# A minibinder for the exposed strand of a plasmid stabilization protein

An exposed β-strand poses a double chemical problem: its backbone offers hydrogen bonds that demand precise alignment, while its side chains mix greasy surfaces with charges that are costly to bury. Here the strand belongs to a plasmid stabilization protein from Candidatus Yanofskybacteria, possibly one domain of it, and the binder has 86 residues. All structures and binding effects are computed estimates, untested by experiment.

Target: MDRIDKALKKLSEKEKIWVKEITKALQSGRFDNLNIKKLKIGYDIFRVRKGRIRIIYQIRKKEVFILKVGFRKEDTYRL

Starting binder: EEEEVEKLSKEAVEAFKPVLELEDDDEFFFVAVPLNVKSKKLAKKVAKKTAKEMLKIVKKLGKGKKVIEEVENYAENTEPFLNIIQ

Folding the sequences together gives this model.
Amino acid sequence: MDRIDKALKKLSEKEKIWVKEITKALQSGRFDNLNIKKLKIGYDIFRVRKGRIRIIYQIRKKEVFILKVGFRKEDTYRL
Amino acid sequence: EEEEVEKLSKEAVEAFKPVLELEDDDEFFFVAVPLNVKSKKLAKKVAKKTAKEMLKIVKKLGKGKKVIEEVENYAENTEPFLNIIQ
């Protein structure tokens, strides 16, 4: 039900700061320090990564839409 | 403004359609955050309308229960994310 809220609470303070910095950079058009991959050439859809943070967004004419957020788990087969 | 909500939600729906085709190894959460909108109220309204429309689309496409559940939580996902990025 509120899985994103639980996932966000599991982020370290450093990771929360990274999320804030990524979105601010996207909002202001500063992409220099971001690890970005274009996912769909005809749709201007991109993925930015930092640590285990994944943000998928669309950018068109300075408008930024955040569409998906993901938090990679380092322990996929643990236990 | 209701006209802005309508415009932004239509744009979000069109952007989200190709995102449904992406396959991920990681856990992802659907949100609808127009970053260039200054109002949290407007952003939340956009998310609610986008979720309503996307729910119809993903059910019609026959997406699995996990995807449908994520879309049902679309607007609920947006507020916690907005709180982090404020």
């Amino acid at each position: 039900m509120d899985r994103i809220d639980k996932a966000l609470k599991k982020l370290s303070e450093k990771e929360k700061i990274w999320v804030k910095e990524i979105t601010k950079a996207l909002q202001s058009g500063r992409f220099d320090n971001l690890n970005i991959k274009k996912l769909k050439i005809g749709y201007d859809i991109f993925r930015v990564r930092k640590g285990r943070i994944r943000i998928i967004y669309q950018i068109r004419k300075k408008e930024v839409f955040i569409l998906k957020v993901g938090f990679r788990k380092e322990d996929t087969y643990r236990l | 403004e209701e006209e802005e909500v309508e415009k932004l939600s239509k744009e979000a729906v069109e952007a989200f359609k190709p995102v449904l085709e992406l396959e991920d190894d990681d856990e992802f959460f659907f949100v609808a955050v127009p970053l260039n909108v200054k109002s949290k109220k407007l952003a939340k309204k956009v998310a609610k309308k986008t979720a309503k429309e996307m729910l119809k689309i993903v059910k019609k496409l026959g997406k699995g229960k996990k995807v449908i559940e994520e879309v049902e939580n679309y607007a609920e996902n947006t507020e916690p994310f907005l709180n982090i990025i404020q």

The binder's residues 27–35 run along the target's V64–F71, flanked by binder helices 1 and 3. Substitutions are always in the binder, and each variant is built on and compared with the current lead, initially the starting design.

## The paired strand and its flanks

In F16→L + L22→E + F29→V, the original residues touch the target's L67, its I56, and its R3, I4, A7, V69 and F71, respectively. Predicted engagement with the target fades. V29 keeps the backbone bond to target V69 but packs only against I4, and E22 leaves I56. Lost hydrophobic contact is a plausible cause.

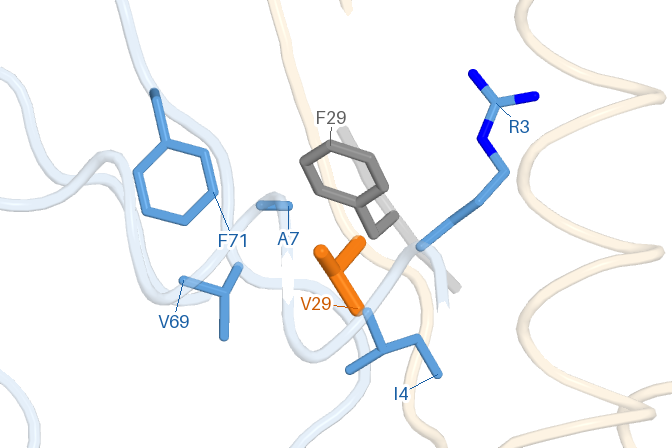
F29→V, old side chain gray and new one orange, with target R3, I4, A7, V69 and F71 in blue. In every panel, a dashed line is a polar contact in that particular model; the text counts only contacts that most of the models share.

D26→E + T78→I + P80→F alters an aspartate paired with target R54 and R72, a threonine without steady contact, and a proline against target I4 and D5. No effect on affinity is expected. E26 retains the R54 salt bridge and F80 finds target L8, so gains and losses may cancel.

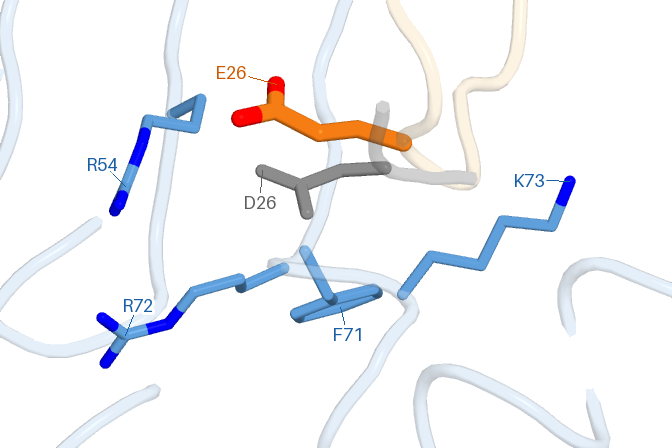
D26→E with target R54, R72 and K73.

V19→I + V33→L + P80→S changes that proline again, plus valines touching target I45, L67 and K68 (V19) and I66 (V33). The prediction is improved binding, and this becomes the current lead. I19 and L33 keep most of their partners, while S80 hydrogen-bonds to target D5. That bond may help, though no substitution is isolated.

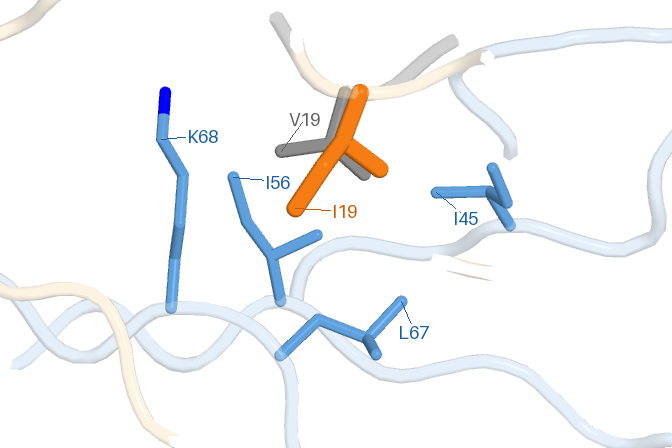
V19→I with target I45, I56, L67 and K68.

L22→D + E27→L + L35→Y replaces a marginal leucine, a glutamate backbone-bonded to target F71, and a leucine nestled among target T23, Q27, V64 and I66. Following these changes, predicted binding is greatly reduced. The complex has no reliable modeled arrangement, so crowding by Y35 is only a guess.

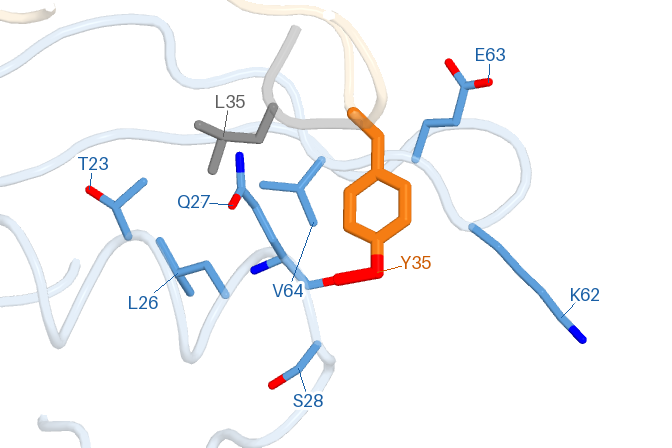
L35→Y with target T23, L26, Q27 and V64.

## The aromatic residues of the binder's strand

F29→E + F30→Y + I85→A takes on F29, between the target's first helix and strand, along with contacts to target K68 and T23. Binding is assessed as far weaker than the current lead's. Y30 and A85 keep their partners, but E29 barely reaches the target and loses its backbone bond. A carboxylate probably suits this largely hydrophobic patch poorly.

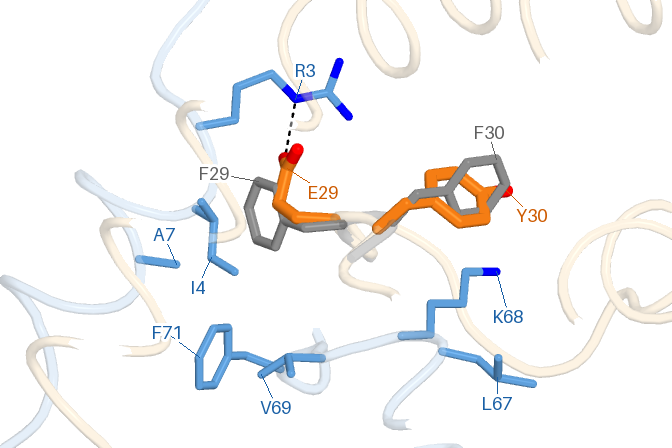
F29→E + F30→Y with target R3, I4, K68, V69 and F71.

A12→M + F28→W + F29→M changes F29 together with residues packed against target F65 and K68, respectively. Engagement likely weakens. W28 spreads over more of the target's sheet, but M29 trades target R3, A7 and F71 for L8 and V69. A flexible chain may be a poor substitute for a flat ring.

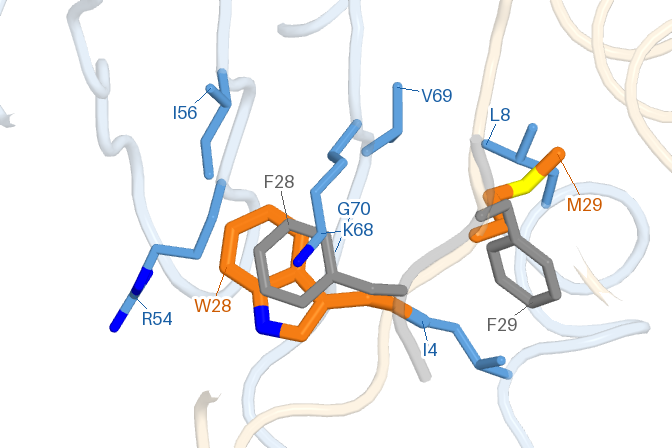
F29→M + F28→W with target I4, L8, R54, K68 and V69.

F16→Y + F29→I + A32→M + L33→Q involves F29, F16 on target L67, and two loop residues beside target I66, which L33 bonds to and packs against. The expected effect on affinity is strongly detrimental. M32 reaches target L67, but the other three barely make contact, and backbone bonds to target I66, V69 and F71 vanish. The strand pairing appears to loosen.

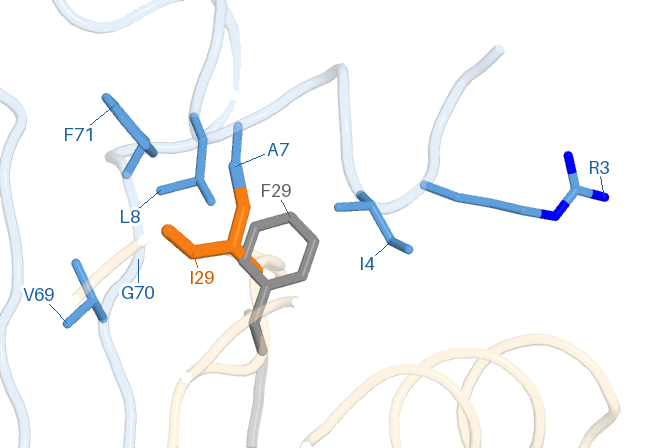
F29→I with target I4, A7, V69 and F71.

F16→L + F28→W + A32→P + I85→L changes residues that touch target L67, K68, I66 (faintly) and T23, in that order. The modeled bottom line is poorer binding. L16 and W28 keep their packing partners, L85 moves to target K20, and binder V31 and L33 lose some packing. These contacts single out no culprit.

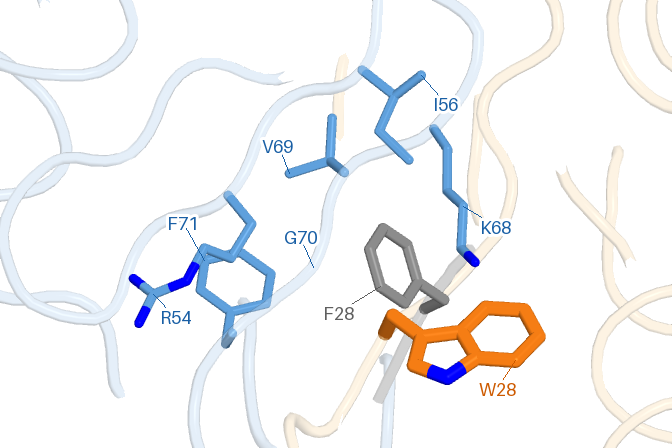
F28→W with target R54, I56, K68 and V69.

## The helices and the central loop

In K7→R + E11→I + A12→L + E76→K, K7 has no steady partner, A12 touches target F65, and the glutamates sit near like charges, target E63 and D2. Predicted binding is enhanced, and the variant becomes the current lead. I11 and L12 cover target F65, R7 pairs with E63, and K76 pairs with D2 and D5. Charge complementarity and added hydrophobic cover probably both contribute.

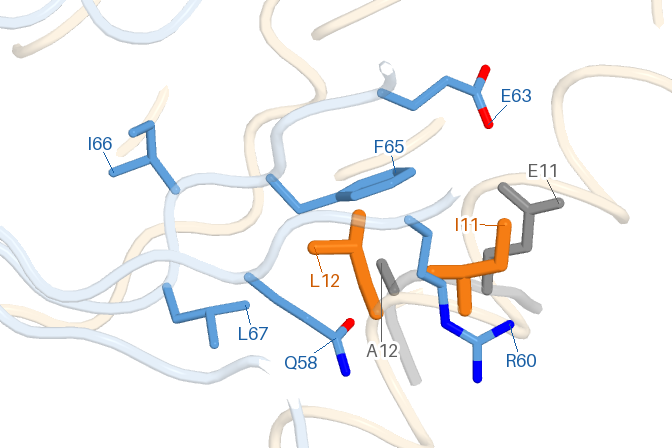
E11→I + A12→L with target R60, E63 and F65.

I19→V + F29→Y + K63→L + I84→L alters F29, I19 against target I45, L67 and K68, the noncontacting K63, and I84 against target L8. Binding is computed to be on par with the current lead's. Y29 preserves every phenylalanine contact, suggesting that the ring is what matters. V19 touches less and L84 more.

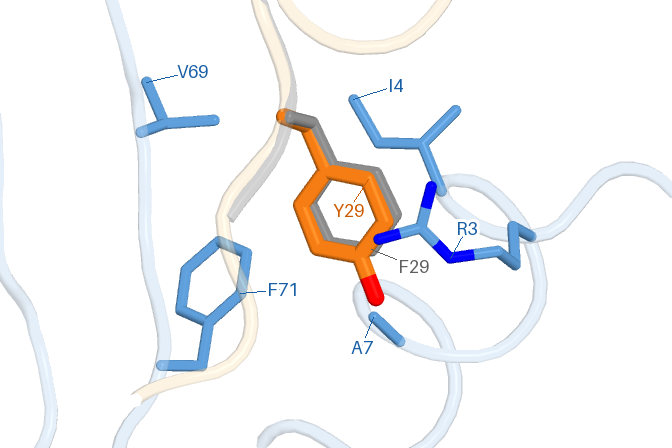
F29→Y with target R3, I4, A7, V69 and F71.

F16→W + V31→W + K76→H replaces the contact with target L67, a valine packed on target I66, L67 and V69, and the lysine serving target D2 and D5. Engagement likely drops sharply. W16 loses contact, W31 loses the backbone bond to L67, and H76 forms neither salt bridge. The tryptophans may be too bulky.

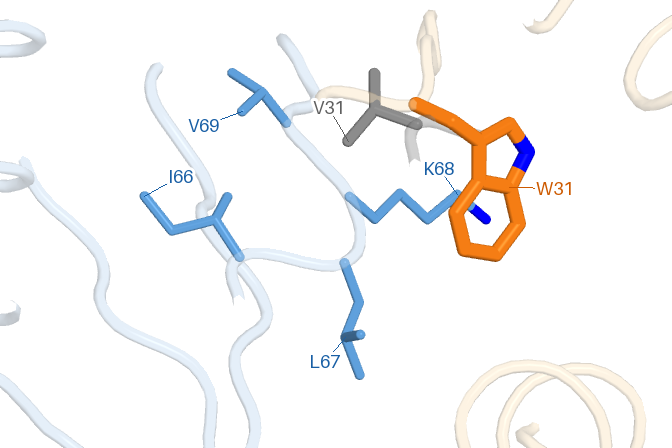
V31→W with target I66, L67, K68 and V69.

A15→G + T50→S + V58→A trims an alanine against target L67 and two helix 2 residues without steady contacts. The expected effect on affinity is negligible. G15 only grazes the target and binder F16 slips off L67, but a new salt bridge from binder E21 to target K40 may compensate.

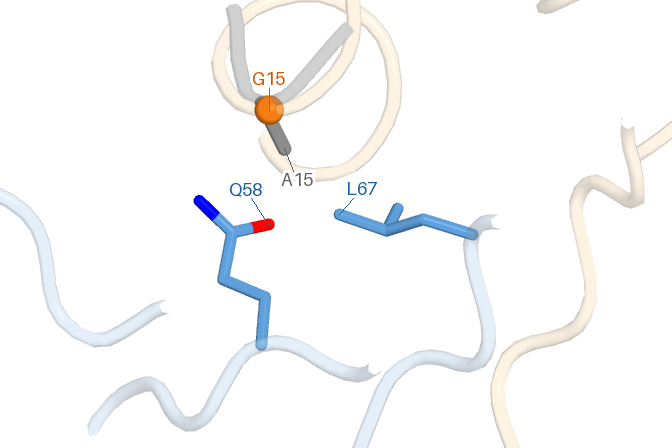
A15→G with target Q58 and L67.

## The rim and the helix 3 face

P18→K + A32→P + I84→L changes a proline on target Y43, an alanine skimming target I66, and the isoleucine on target L8. The forecast is improved binding, making this the current lead. L84 spans target L8, K16 and V19, and binder I19 and L22 settle against target I41, while K18 and P32 scarcely touch. Both P32 and L84 appeared earlier in variants with no predicted gain, so the benefit may depend on K18 or the combination.

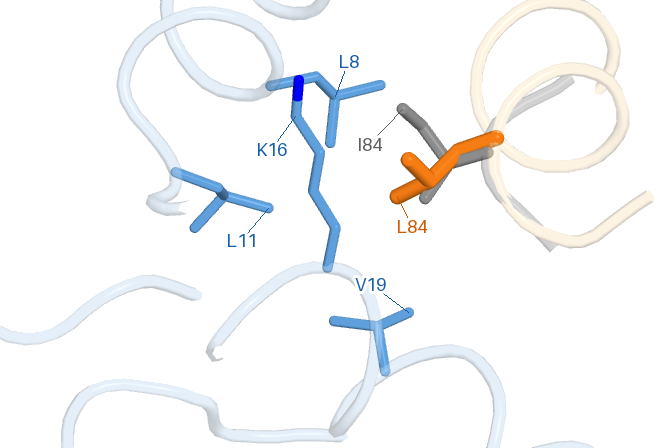
I84→L with target L8, L11, K16 and V19.

L12→E + K18→A + D26→L alters the leucine on target F65, the glancing lysine, and an aspartate now resting against target F71 and R72. Predicted binding is reduced. E12 still meets F65, L26 lies against target R54 and R72, and the contacts with target I41 disappear. A charge on the aromatic patch and a leucine among arginines both look mismatched.

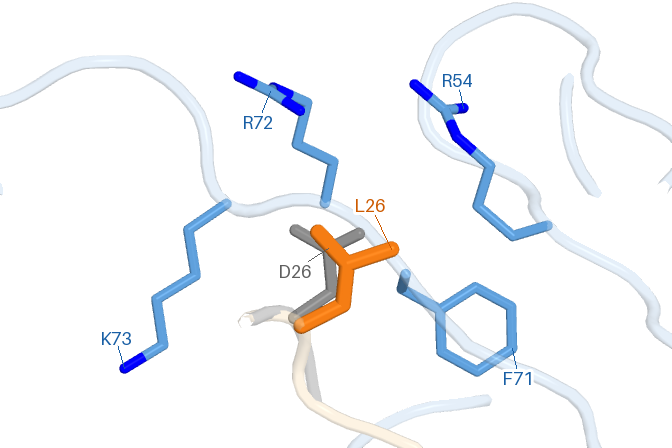
D26→L with target R54, F71 and R72.

F16→M + P34→R + K76→N + F81→Y changes residues contacting target L67, F65, D2 and D5, and, for F81, V19, T23 and V69. Modeled binding is much weaker than the current lead's. The binder shifts, and although R34 pairs with target E63, N76 loses both salt bridges and Y81 touches only target I4. The hydroxyl may be unwelcome in the ring's former hydrophobic seat.

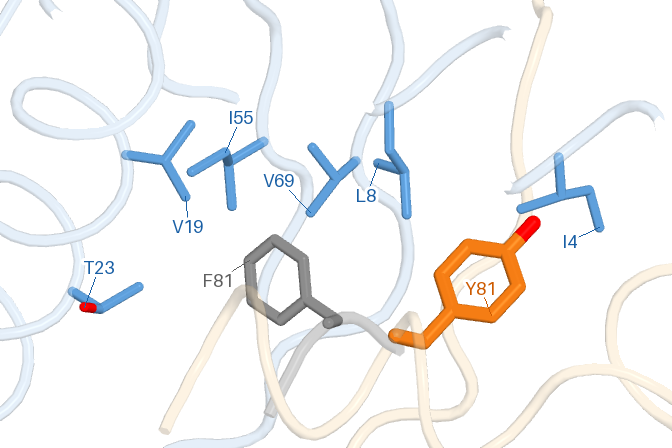
F81→Y with target I4, V19, T23 and V69.

## The loops on either side of the binder's strand

D26→Q + F28→Q + P32→L replaces the aspartate by target F71 and R72, the ring lying across target R54 and K68–G70, and the barely engaged proline. Engagement likely falls steeply. L32 bonds to the target's backbone and Q28 to target K68, but Q28 covers much less surface and Q26 hardly touches. The new bonds apparently cannot repay the lost packing.

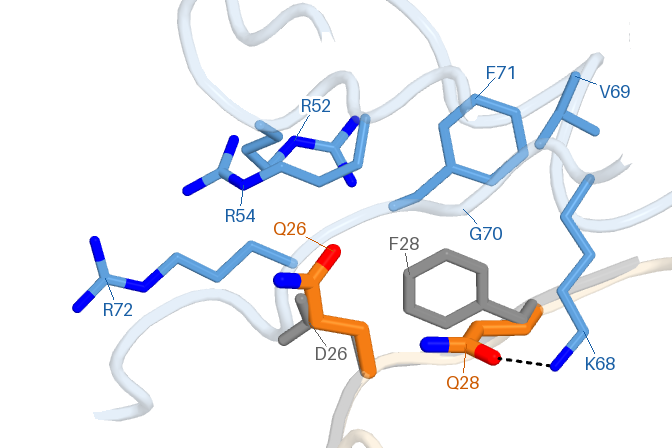
F28→Q + D26→Q with target R54, K68, G70 and R72.

D26→V + F29→S + P32→W changes the same aspartate and proline, plus F29 against target R3, I4, A7 and F71. The predicted effect on affinity is severely detrimental. V26 has no steady partner, S29 meets target K68, and W32 meets target V69, suggesting that the strand slips out of register without its aromatic anchor.

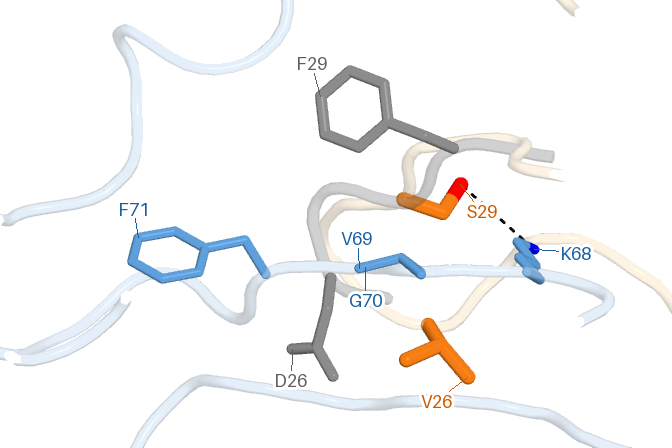
F29→S + D26→V, the old binder laid onto the new pose, with target K68, V69, G70 and F71.

## What this target wants

The best design carries V19→I + V33→L + P80→S, then K7→R + E11→I + A12→L + E76→K, then P18→K + A32→P + I84→L. It is predicted to bind far better than the start, with a confidently modeled interface.

Final binder: EEEEVERLSKILVEAFKKILELEDDDEFFFVPLPLNVKSKKLAKKVAKKTAKEMLKIVKKLGKGKKVIEEVENYAKNTESFLNLIQ

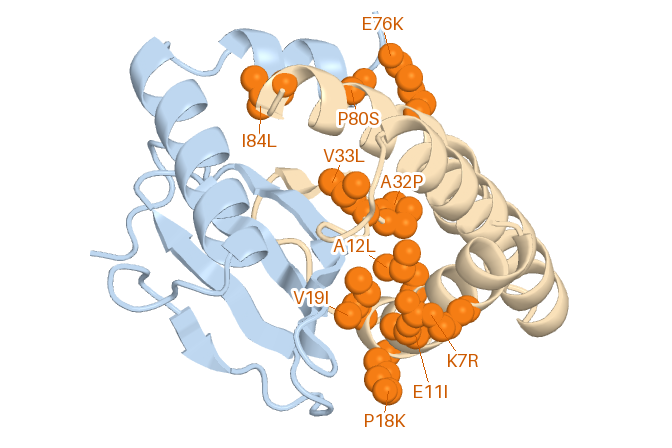
The final complex, target pale blue and binder pale orange, with side chains that differ from the start as orange spheres.

Because substitutions come in groups, individual preferences are inferences. The predictions favor intact backbone pairing from binder 27, 29, 31, 33 and 35 to target F71, V69, L67, I66 and V64. Binder 29 wants a ring, phenylalanine or tyrosine, and phenylalanine is the safest choice at 16, 28 and 81.

Around this core they favor aliphatic side chains: binder 11 and 12 over target F65, 19 by target L67, 31 and 33 along target I66, and 35 and 84 against the target's second helix. At the rim they favor binder R7 facing target E63, K76 and S80 facing the acidic D2 and D5 region, and an acid at binder 26 near the target's arginines.

The predictions argue against nonaromatic residues at binder 29, tryptophan at 16 or 31, polar groups on hydrophobic patches, and giving up the positive charge at 76.